A lone tryptophan, the only one in the target's sequence, sits on a strand beside the helices that form most of this binding site. The target is an NTF2-related export protein from Chaetomiaceae, possibly just one domain of it, and the binder is an antibody Fv. Every structure and outcome here is a computer's prediction about the interface, and none is a laboratory measurement.

Target: MDNPQVQGVVSQFLEHYYTTLDTDRSRLGPLYRENSTLTFSGGKEPGTPQTGTTEIVKKLVELPFQKLEHNLKELRIDVQLSPNNGILILVTGDLKVDGGDYPLPFSQIFQLFQDPAGQWFLFNDIFRLLI

Starting design: VH: EVQLLESGGGLVQPGGSLRLSCAASGFTFSKHALGWVRQAPGKGLEWVSSITEGRGITYYADSVKGRFTISRDNSKNTLYLQMNSLRAEDTAVYYCAKLQLFGDEDADGYWGQGTLVTVSS VL: DIQMTQSPSSLSASVGDRVTITCRASQYVFFPVNWYQQKPGKAPKLLIYSTSTLASGVPSRFSGSGSGTDFTLTISSLQPEDFATYYCQQEDFSGYTFGQGTKVEIK

Computed backbone of the complex, before any changes:
């Protein structure tokens, strides 16, 4: 699978991910598996990795934000193919928190793989606010 | 039991407007994505519009974008479709649907009986 | 936009036949596929979701498979109640698009 063929997969994934994150992030669980890892860093210190669907969703739901708003039109997206027919995605952009006036810059790395049934899932998820 | 009851269809002239309603029961309305799917006489199913739970983000098929508006009133468990600038090709049975989406563990995909919209001079 | 193209558009078959219907996406897709059955004058009924999971009450003679761009619905032994039109549909609320349908008729 080459870069032109994966653009549709990446586009659909990112719209789904950020739409779900911004509307009901408790529904992100189906994207993850028991061997998935999320690291969420909201400051200068590195975040603590969370492993498995339950711990990942718990981390996302317990974030100290009531409302997130990602600017989907202004995302900058870089894509590389990775071993085992995986897709590595770098996202940079801005988000608003709790109706705030300032957009906050962020970066996020996603690693997608297909499971044995051919369904895409999020293997690695690294999020960092750039503050 | 999931129930979806469409209303508001009828005969309208080209350029006219109609507002479809869908009364929902049997599930937690505000927690589910909903949509409109239409079927022209003798033709296949055509997705028209969707609206998410929570923030109510809306999506439209290209054929209706700018003319149709989907909305929901979670306090009344009702989905709406405002159809403006109607054309002959909008003639169809319009179904309200509780969408079957990625990540749903239960078998959703429930549909109403449909309401007929006829656009004719 | 991703278009879903079903093949064939119609087919004639006898009770007991094995029937295969295919659905091809215009590009590689992230989302799995649903299958619906529709009889004349009725609303569509969900048969399969997540590409291969049978909906409640759907007989085991129905099966679904596929990934990437190619998805199939198979009826292993066609029954009189299976004569209907079948639609594939992608599990994406931002593009909840349907294939054009496949009509299965009595031979």
């Amino acid at each position: 699978m080459d870069n032109p063929q994966v653009q549709g997969v990446v586009s659909q994934f990112l719209e789904h991910y950020y739409t779900t994150l911004d509307t009901d992030r408790s529904r992100l669980g189906p994207l993850y598996r028991e061997n998935s890892t999320l690291t969420f860093s909201g400051g200068k210190e590195p975040g603590t990795p969370q492993t498995g669907t339950t711990e990942i969703v718990k981390k996302l739901v317990e974030l100290p934000f009531q409302k997130l708003e990602h600017n989907l039109k202004e995302l900058r997206i870089d894509v590389q193919l990775s071993p085992n027919n995986g897709i590595l995605i770098l996202v940079t952009g801005d988000l608003k928190v709790d109706g705030g006036d300032y957009p906050l810059p962020f970066s996020q790395i996603f690693q997608l793989f297909q499971d044995p049934a051919g369904q895409w899932f999020l293997f690695n998820d690294i999020f960092r606010l750039l503050i | 039991e999931v129930q979806l009851l469409e209303s508001g269809g009828g005969l309208v002239q080209p350029g006219g407007s109609l507002r479809l309603s869908c009364a929902a029961s049997g599930f937690t309305f505000s927690k589910h994505a909903l949509g409109w799917v239409r079927q022209a006489p003798g033709k296949g199913l055509e997705w028209v519009s969707s609206i998410t739970e929570g923030r109510g983000i809306t999506y439209y098929a290209d054929s209706v974008k700018g003319r149709f508006t989907i909305s929901r009133d979670n306090s009344k468990n009702t989905l709406y479709l405002q159809m403006n600038s109607l054309r002959a090709e909008d003639t169809a049975v319009y179904y309200c649907a509780k969408l079957q989406l990625f990540g749903d563990e239960d078998a959703d995909g429930y549909w109403g009986q449909g309401t007929l919209v006829t656009v004719s001079s | 936009d991703i278009q879903m193209t079903q093949s064939p558009s119609s087919l004639s078959a006898s009770v007991g036949d094995r029937v295969t219907i295919t659905c091809r996406a215009s590009q590689y897709v992230f989302f799995p596929v649903n299958w619906y059955q529709q009889k004349p004058g009725k609303a569509p009924k969900l048969l399969i979701y997540s590409t291969s999971t049978l909906a409640s009450g759907v007989p085991s003679r129905f099966s679904g498979s596929g990934s990437g761009t190619d998805f199939t619905l198979t009826i292993s032994s066609l029954q009189p109640e299976d004569f209907a039109t079948y639609y594939c549909q992608q599990e994406d609320f931002s593009g909840y698009t349907f294939g054009q349908g496949t009509k299965v008729e009595i031979k």

Residues marked HC or LC belong to the antibody's heavy or light chain, each numbered sequentially, and unmarked residues belong to the target. At the outset, LC Phe30 nestles among Val9, Gln12, Phe13, Leu31 and Trp120, while HC Phe102 rests on His16, Pro30 and Leu31. HC Glu53 and HC Asp104 form salt bridges with Arg27. Each mutant is made from, and compared with, the working design, meaning the best so far.

Does changing HC leucine 101 to tyrosine and LC aspartate 92 to arginine make the binder less sticky? No, it is predicted to become stickier. Neither original residue, in CDR-H3 and CDR-L3 respectively, has a steady contact. Now HC Tyr101 hydrogen-bonds to Arg27, and LC Arg92 forms a salt bridge with Glu15, putting a positive charge where a negative one was. The changes arrive together, so neither can claim the credit alone. Both enter the working design.

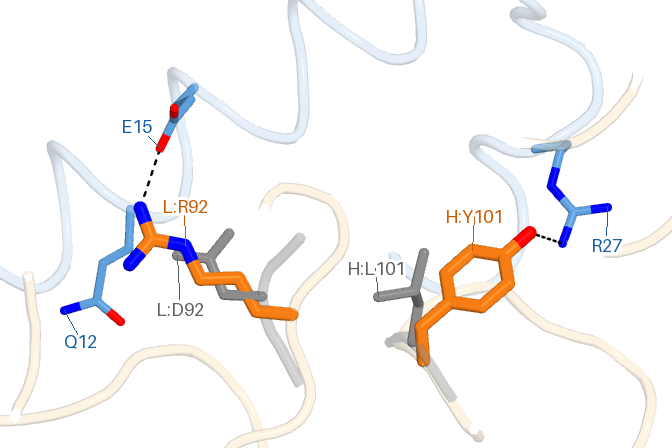
LC aspartate 92 to arginine and HC leucine 101 to tyrosine, with Gln12, Glu15 and Arg27; old side chains are gray, new ones orange and target residues blue. Throughout, dashed lines are the polar contacts of just the one model drawn; the description keeps to bonds found in a majority of the models.

Would one expect weaker binding with LC phenylalanine 31 changed to leucine? No, better binding is expected. In CDR-L1, the ring lies against Gln12 and His16, whereas leucine keeps only His16. Nearby, LC Phe30 trades Val9 for His16, and LC Ser94 gains a backbone hydrogen bond to Glu15. A trimmer nonpolar side chain may let its neighbours settle more comfortably. The leucine is carried forward.

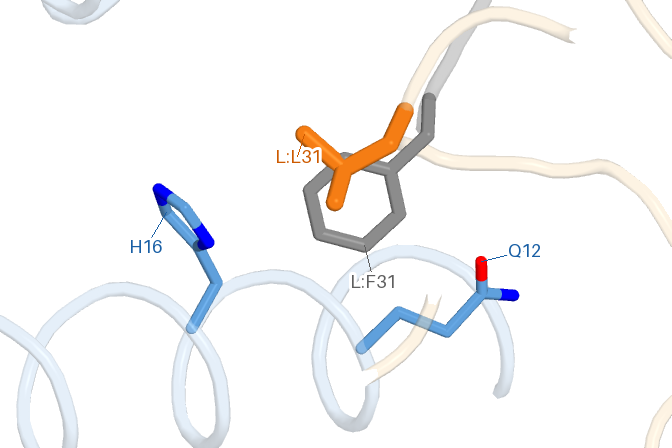
LC phenylalanine 31 to leucine, with Gln12 and His16.

What follows for binding when LC arginine 92 becomes asparagine? Predicted binding falls sharply. Arginine lies along Gln12 and pairs with Glu15, but the short, neutral asparagine only grazes Gln12. Other contacts around Gln12 reshuffle, and new hydrogen bonds there do not make up the loss. Arginine's reach and charge both seem valuable, and it stays.

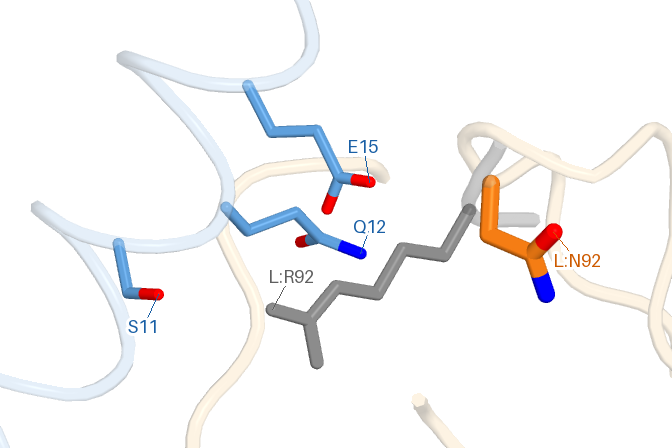
LC arginine 92 to asparagine, with Ser11, Gln12 and Glu15.

Does HC glycine 54 to lysine weaken or strengthen binding? It weakens it, by prediction. This CDR-H2 glycine has no steady contact, and lysine merely brushes Asp24 and Ser26, forming no salt bridge. Despite new hydrogen bonds to Gln12 and Gln119 elsewhere, HC Phe102 leaves His16 and LC Ser94 lets go of Glu15. The loop may depend on glycine's flexibility, and the lysine is dropped.

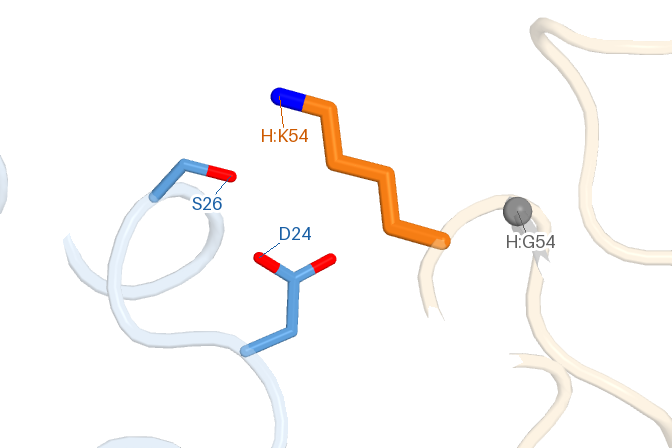
HC glycine 54 to lysine, with Asp24 and Ser26, the old binder overlaid on the new pose.

Would HC aspartate 104 to isoleucine, together with LC phenylalanine 93 to proline, disrupt binding? Yes, modelled binding is weaker. The CDR-H3 aspartate only skims Arg27 in the working design, and isoleucine presses against it but offers no opposite charge. In CDR-L3, proline keeps the ring's contacts with His16 and Thr19 and adds Glu15, while LC Ser94 next door loses its backbone hydrogen bond. Either the missing charge or a stiffer loop could be responsible, and neither change is kept.

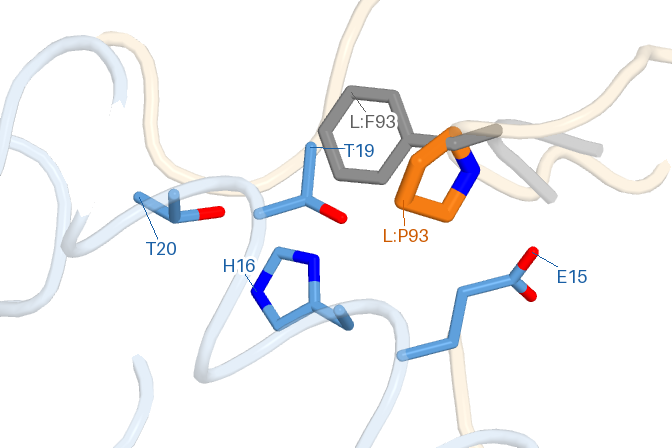
LC phenylalanine 93 to proline, with Glu15, His16, Thr19 and Thr20.

Is the binder less sticky with LC serine 94 changed to glutamate? Yes, far less sticky in the prediction. Serine holds Glu15 through side-chain and backbone hydrogen bonds, and glutamate replaces these with a like charge close by. The pose shifts, with HC Ile57 leaving Thr23 and HC Phe102 leaving His16. Repulsion is a likely contributor, and serine remains.

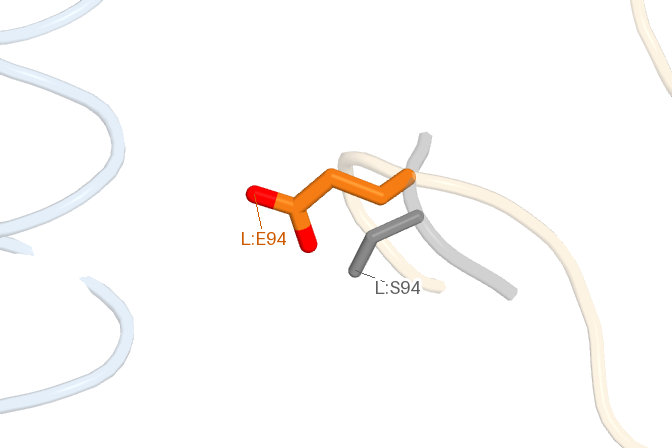
LC serine 94 to glutamate, the old binder overlaid on the new pose, with no target residue near enough to draw.

Should one anticipate poorer binding from LC serine 94 to threonine? Yes, much poorer binding is anticipated. Threonine still hydrogen-bonds to Glu15, but the backbone bond disappears. That modest difference hardly explains so large a drop, though the extra methyl group may crowd the loop. The working design keeps its serine.

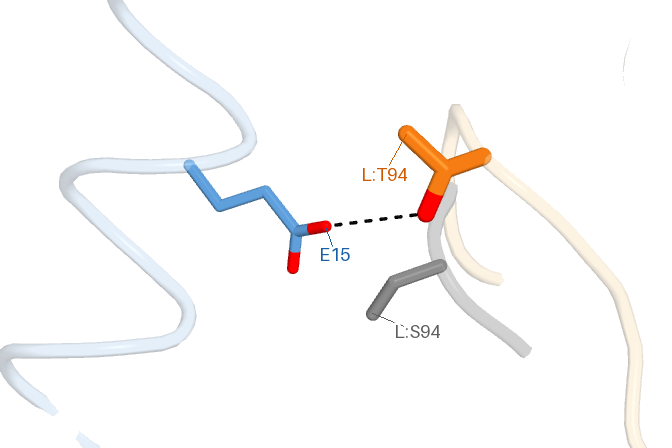
LC serine 94 to threonine, with Glu15.

How would you sum up the effect of LC phenylalanine 30 to methionine? Greatly reduced binding is predicted. Methionine preserves the backbone hydrogen bond to Gln12, still touches Gln12, Phe13 and Trp120, and adds Val9. However, it gives up His16 and the target's Leu31. A flexible chain probably fills this largely hydrophobic pocket less well than a broad, rigid ring, and phenylalanine is retained.

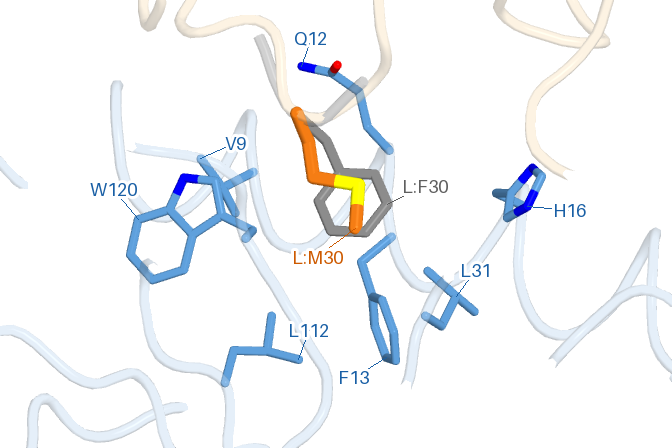
LC phenylalanine 30 to methionine, with the target's Val9, Gln12, Phe13, His16, Leu31, Leu112 and Trp120.

Is binding weaker or stronger after LC leucine 31 to glutamine? Computed binding is weaker. Glutamine lies against His16 as leucine does, and even adds a hydrogen bond to it. Yet HC Glu53 loses its salt bridge with Arg27, and HC Ile57 loses Thr23. The new bond may not repay the cost of taking an amide out of water, so leucine stays.

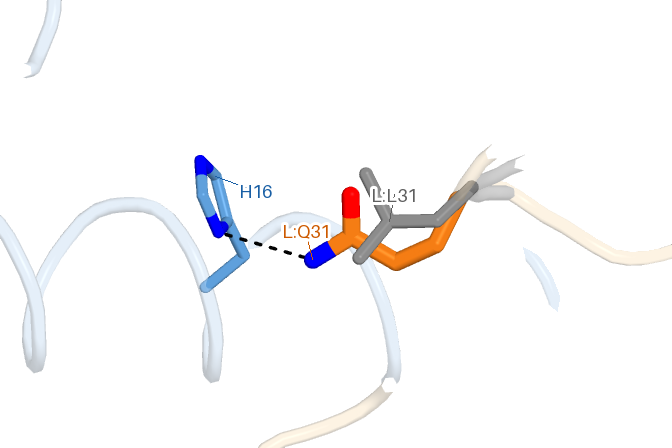
LC leucine 31 to glutamine, with His16.

Does HC threonine 52 to serine disturb binding? Yes, it is predicted to reduce it. In CDR-H2, threonine leans on Thr23, while serine, a methyl group smaller, has no lasting contact. That small nonpolar touch appears to matter more than the backbone hydrogen bond LC Ser50 gains to Gln119. The mutant is set aside.

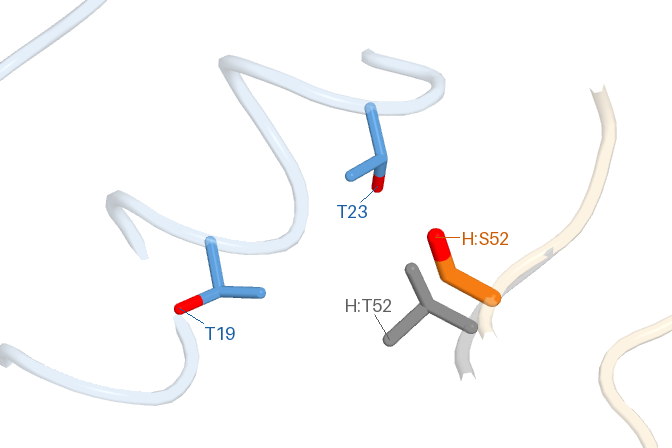
HC threonine 52 to serine, with Thr19 and Thr23.

Does the binder lose stickiness with HC tyrosine 101 changed to histidine? No, it is modelled as about equally sticky. In the working design, tyrosine hydrogen-bonds to Thr20, whereas histidine makes only a glancing contact with Arg27. The bond therefore seems to contribute little. With no clear gain from the change, tyrosine stays.

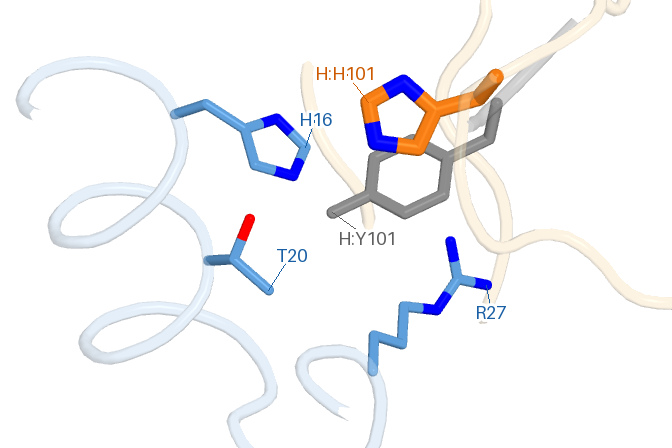
HC tyrosine 101 to histidine, with His16, Thr20 and Arg27.

Would one expect LC leucine 31 to serine to bind less well? Yes, far weaker binding is expected. Serine scarcely reaches His16, which leucine covers, and HC Ile57 again loses Thr23. Taken with phenylalanine and glutamine, this suggests that the position prefers a medium-sized nonpolar side chain. Leucine keeps its place.

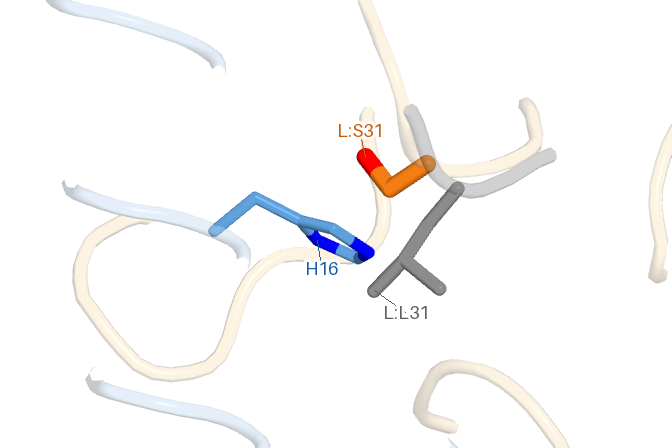
LC leucine 31 to serine, with His16, the old binder overlaid on the new pose.

What is the consequence of LC phenylalanine 93 to tryptophan? Predicted binding is reduced. Tryptophan maintains the contacts with His16 and Thr19 and adds a hydrogen bond to Thr20. Elsewhere, LC Phe30 gains Val9, but HC Ile57 comes off Thr23. The larger ring may nudge the heavy chain away, and the change is not adopted.

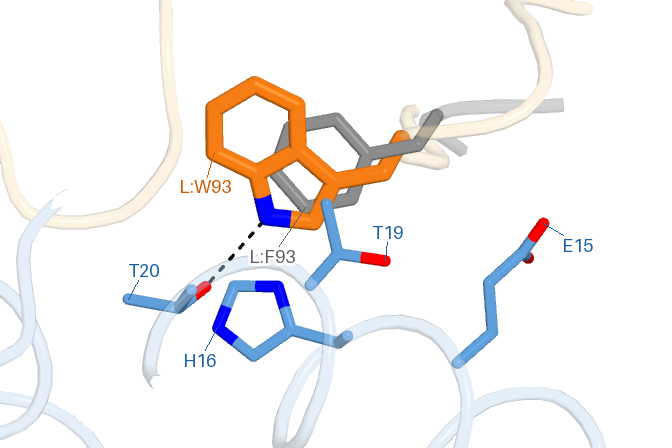
LC phenylalanine 93 to tryptophan, with Glu15, His16, Thr19 and Thr20.

Will HC glycine 103 to isoleucine weaken or strengthen binding? It is predicted to weaken it greatly. This CDR-H3 glycine has only slight contact with Pro30, and isoleucine sits firmly against it, yet HC Ile57 parts from Thr23. A branched side chain may strain a loop shape that glycine allows, outweighing the added contact. Glycine is kept.

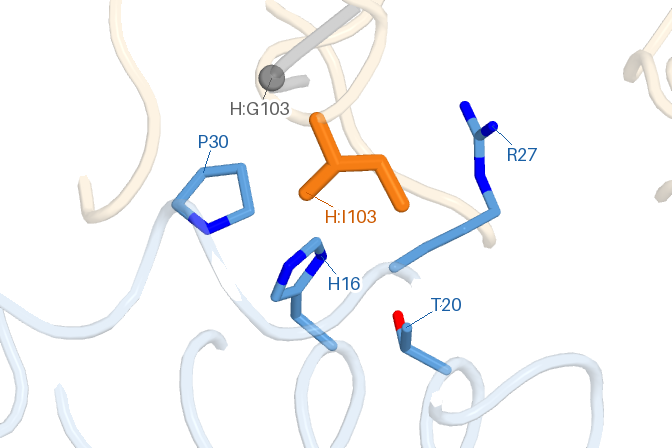
HC glycine 103 to isoleucine, with His16, Thr20, Arg27 and Pro30.

Would LC valine 29 to leucine disrupt binding? No, it enhances predicted binding. In CDR-L1, valine only brushes Gln12 and Trp120, while the leucine mutant makes a backbone hydrogen bond to Trp120. In addition, LC Gln27 hydrogen-bonds to Gln12, LC Phe30 regains Val9, and LC Ser67 in the framework meets Gly118. Leucine probably helps by reseating the loop, and it joins the working design.

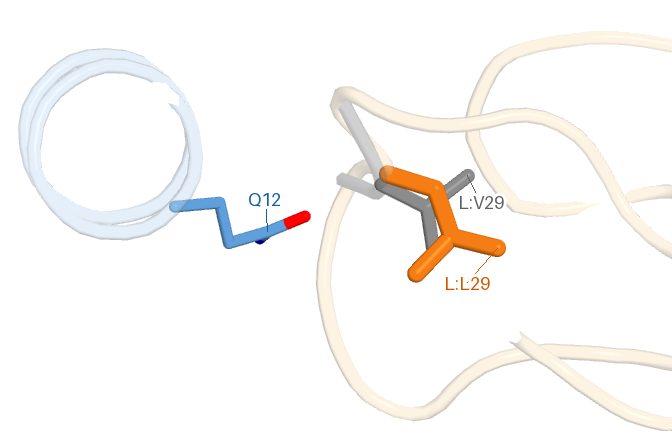
LC valine 29 to leucine, with Gln12.

That mutant is the best design overall, carrying HC Tyr101, LC Leu29, LC Leu31 and LC Arg92. Its interface is modelled with confidence, and its predicted binding is far better than the starting design's.

Final design: VH: EVQLLESGGGLVQPGGSLRLSCAASGFTFSKHALGWVRQAPGKGLEWVSSITEGRGITYYADSVKGRFTISRDNSKNTLYLQMNSLRAEDTAVYYCAKLQYFGDEDADGYWGQGTLVTVSS VL: DIQMTQSPSSLSASVGDRVTITCRASQYLFLPVNWYQQKPGKAPKLLIYSTSTLASGVPSRFSGSGSGTDFTLTISSLQPEDFATYYCQQERFSGYTFGQGTKVEIK

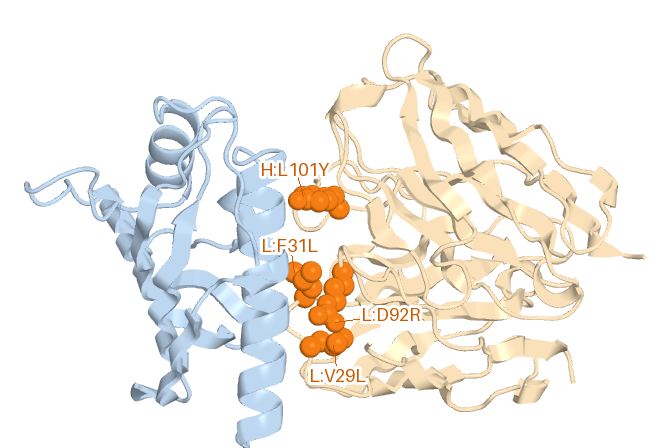
The whole final complex, with the target pale blue, the binder pale orange and side chains that differ from the start as orange spheres.

So what does this target want from a binder? The predictions favor an aromatic ring at LC 30 in the pocket beside Phe13 and Trp120, flanked by leucines at LC 29 and LC 31. At Glu15, they favor the long, positive LC Arg92 and the small hydroxyl of LC Ser94. Phenylalanine suits LC 93, against His16 and Thr19, and HC Thr52 supplies useful packing on Thr23. HC Phe102 on Pro30, HC Ile57 on Thr23 and HC Asp104 at Arg27 also carry the modelled interface, though none is varied alone. HC 101 accepts tyrosine or histidine.

The predictions argue against acid or extra bulk at LC 94, polar side chains at LC 31, and large replacements for the glycines at HC 54 and HC 103. They also caution against prizing a new contact for its own sake, since several mutants gain one locally, lose others across the interface and come out worse.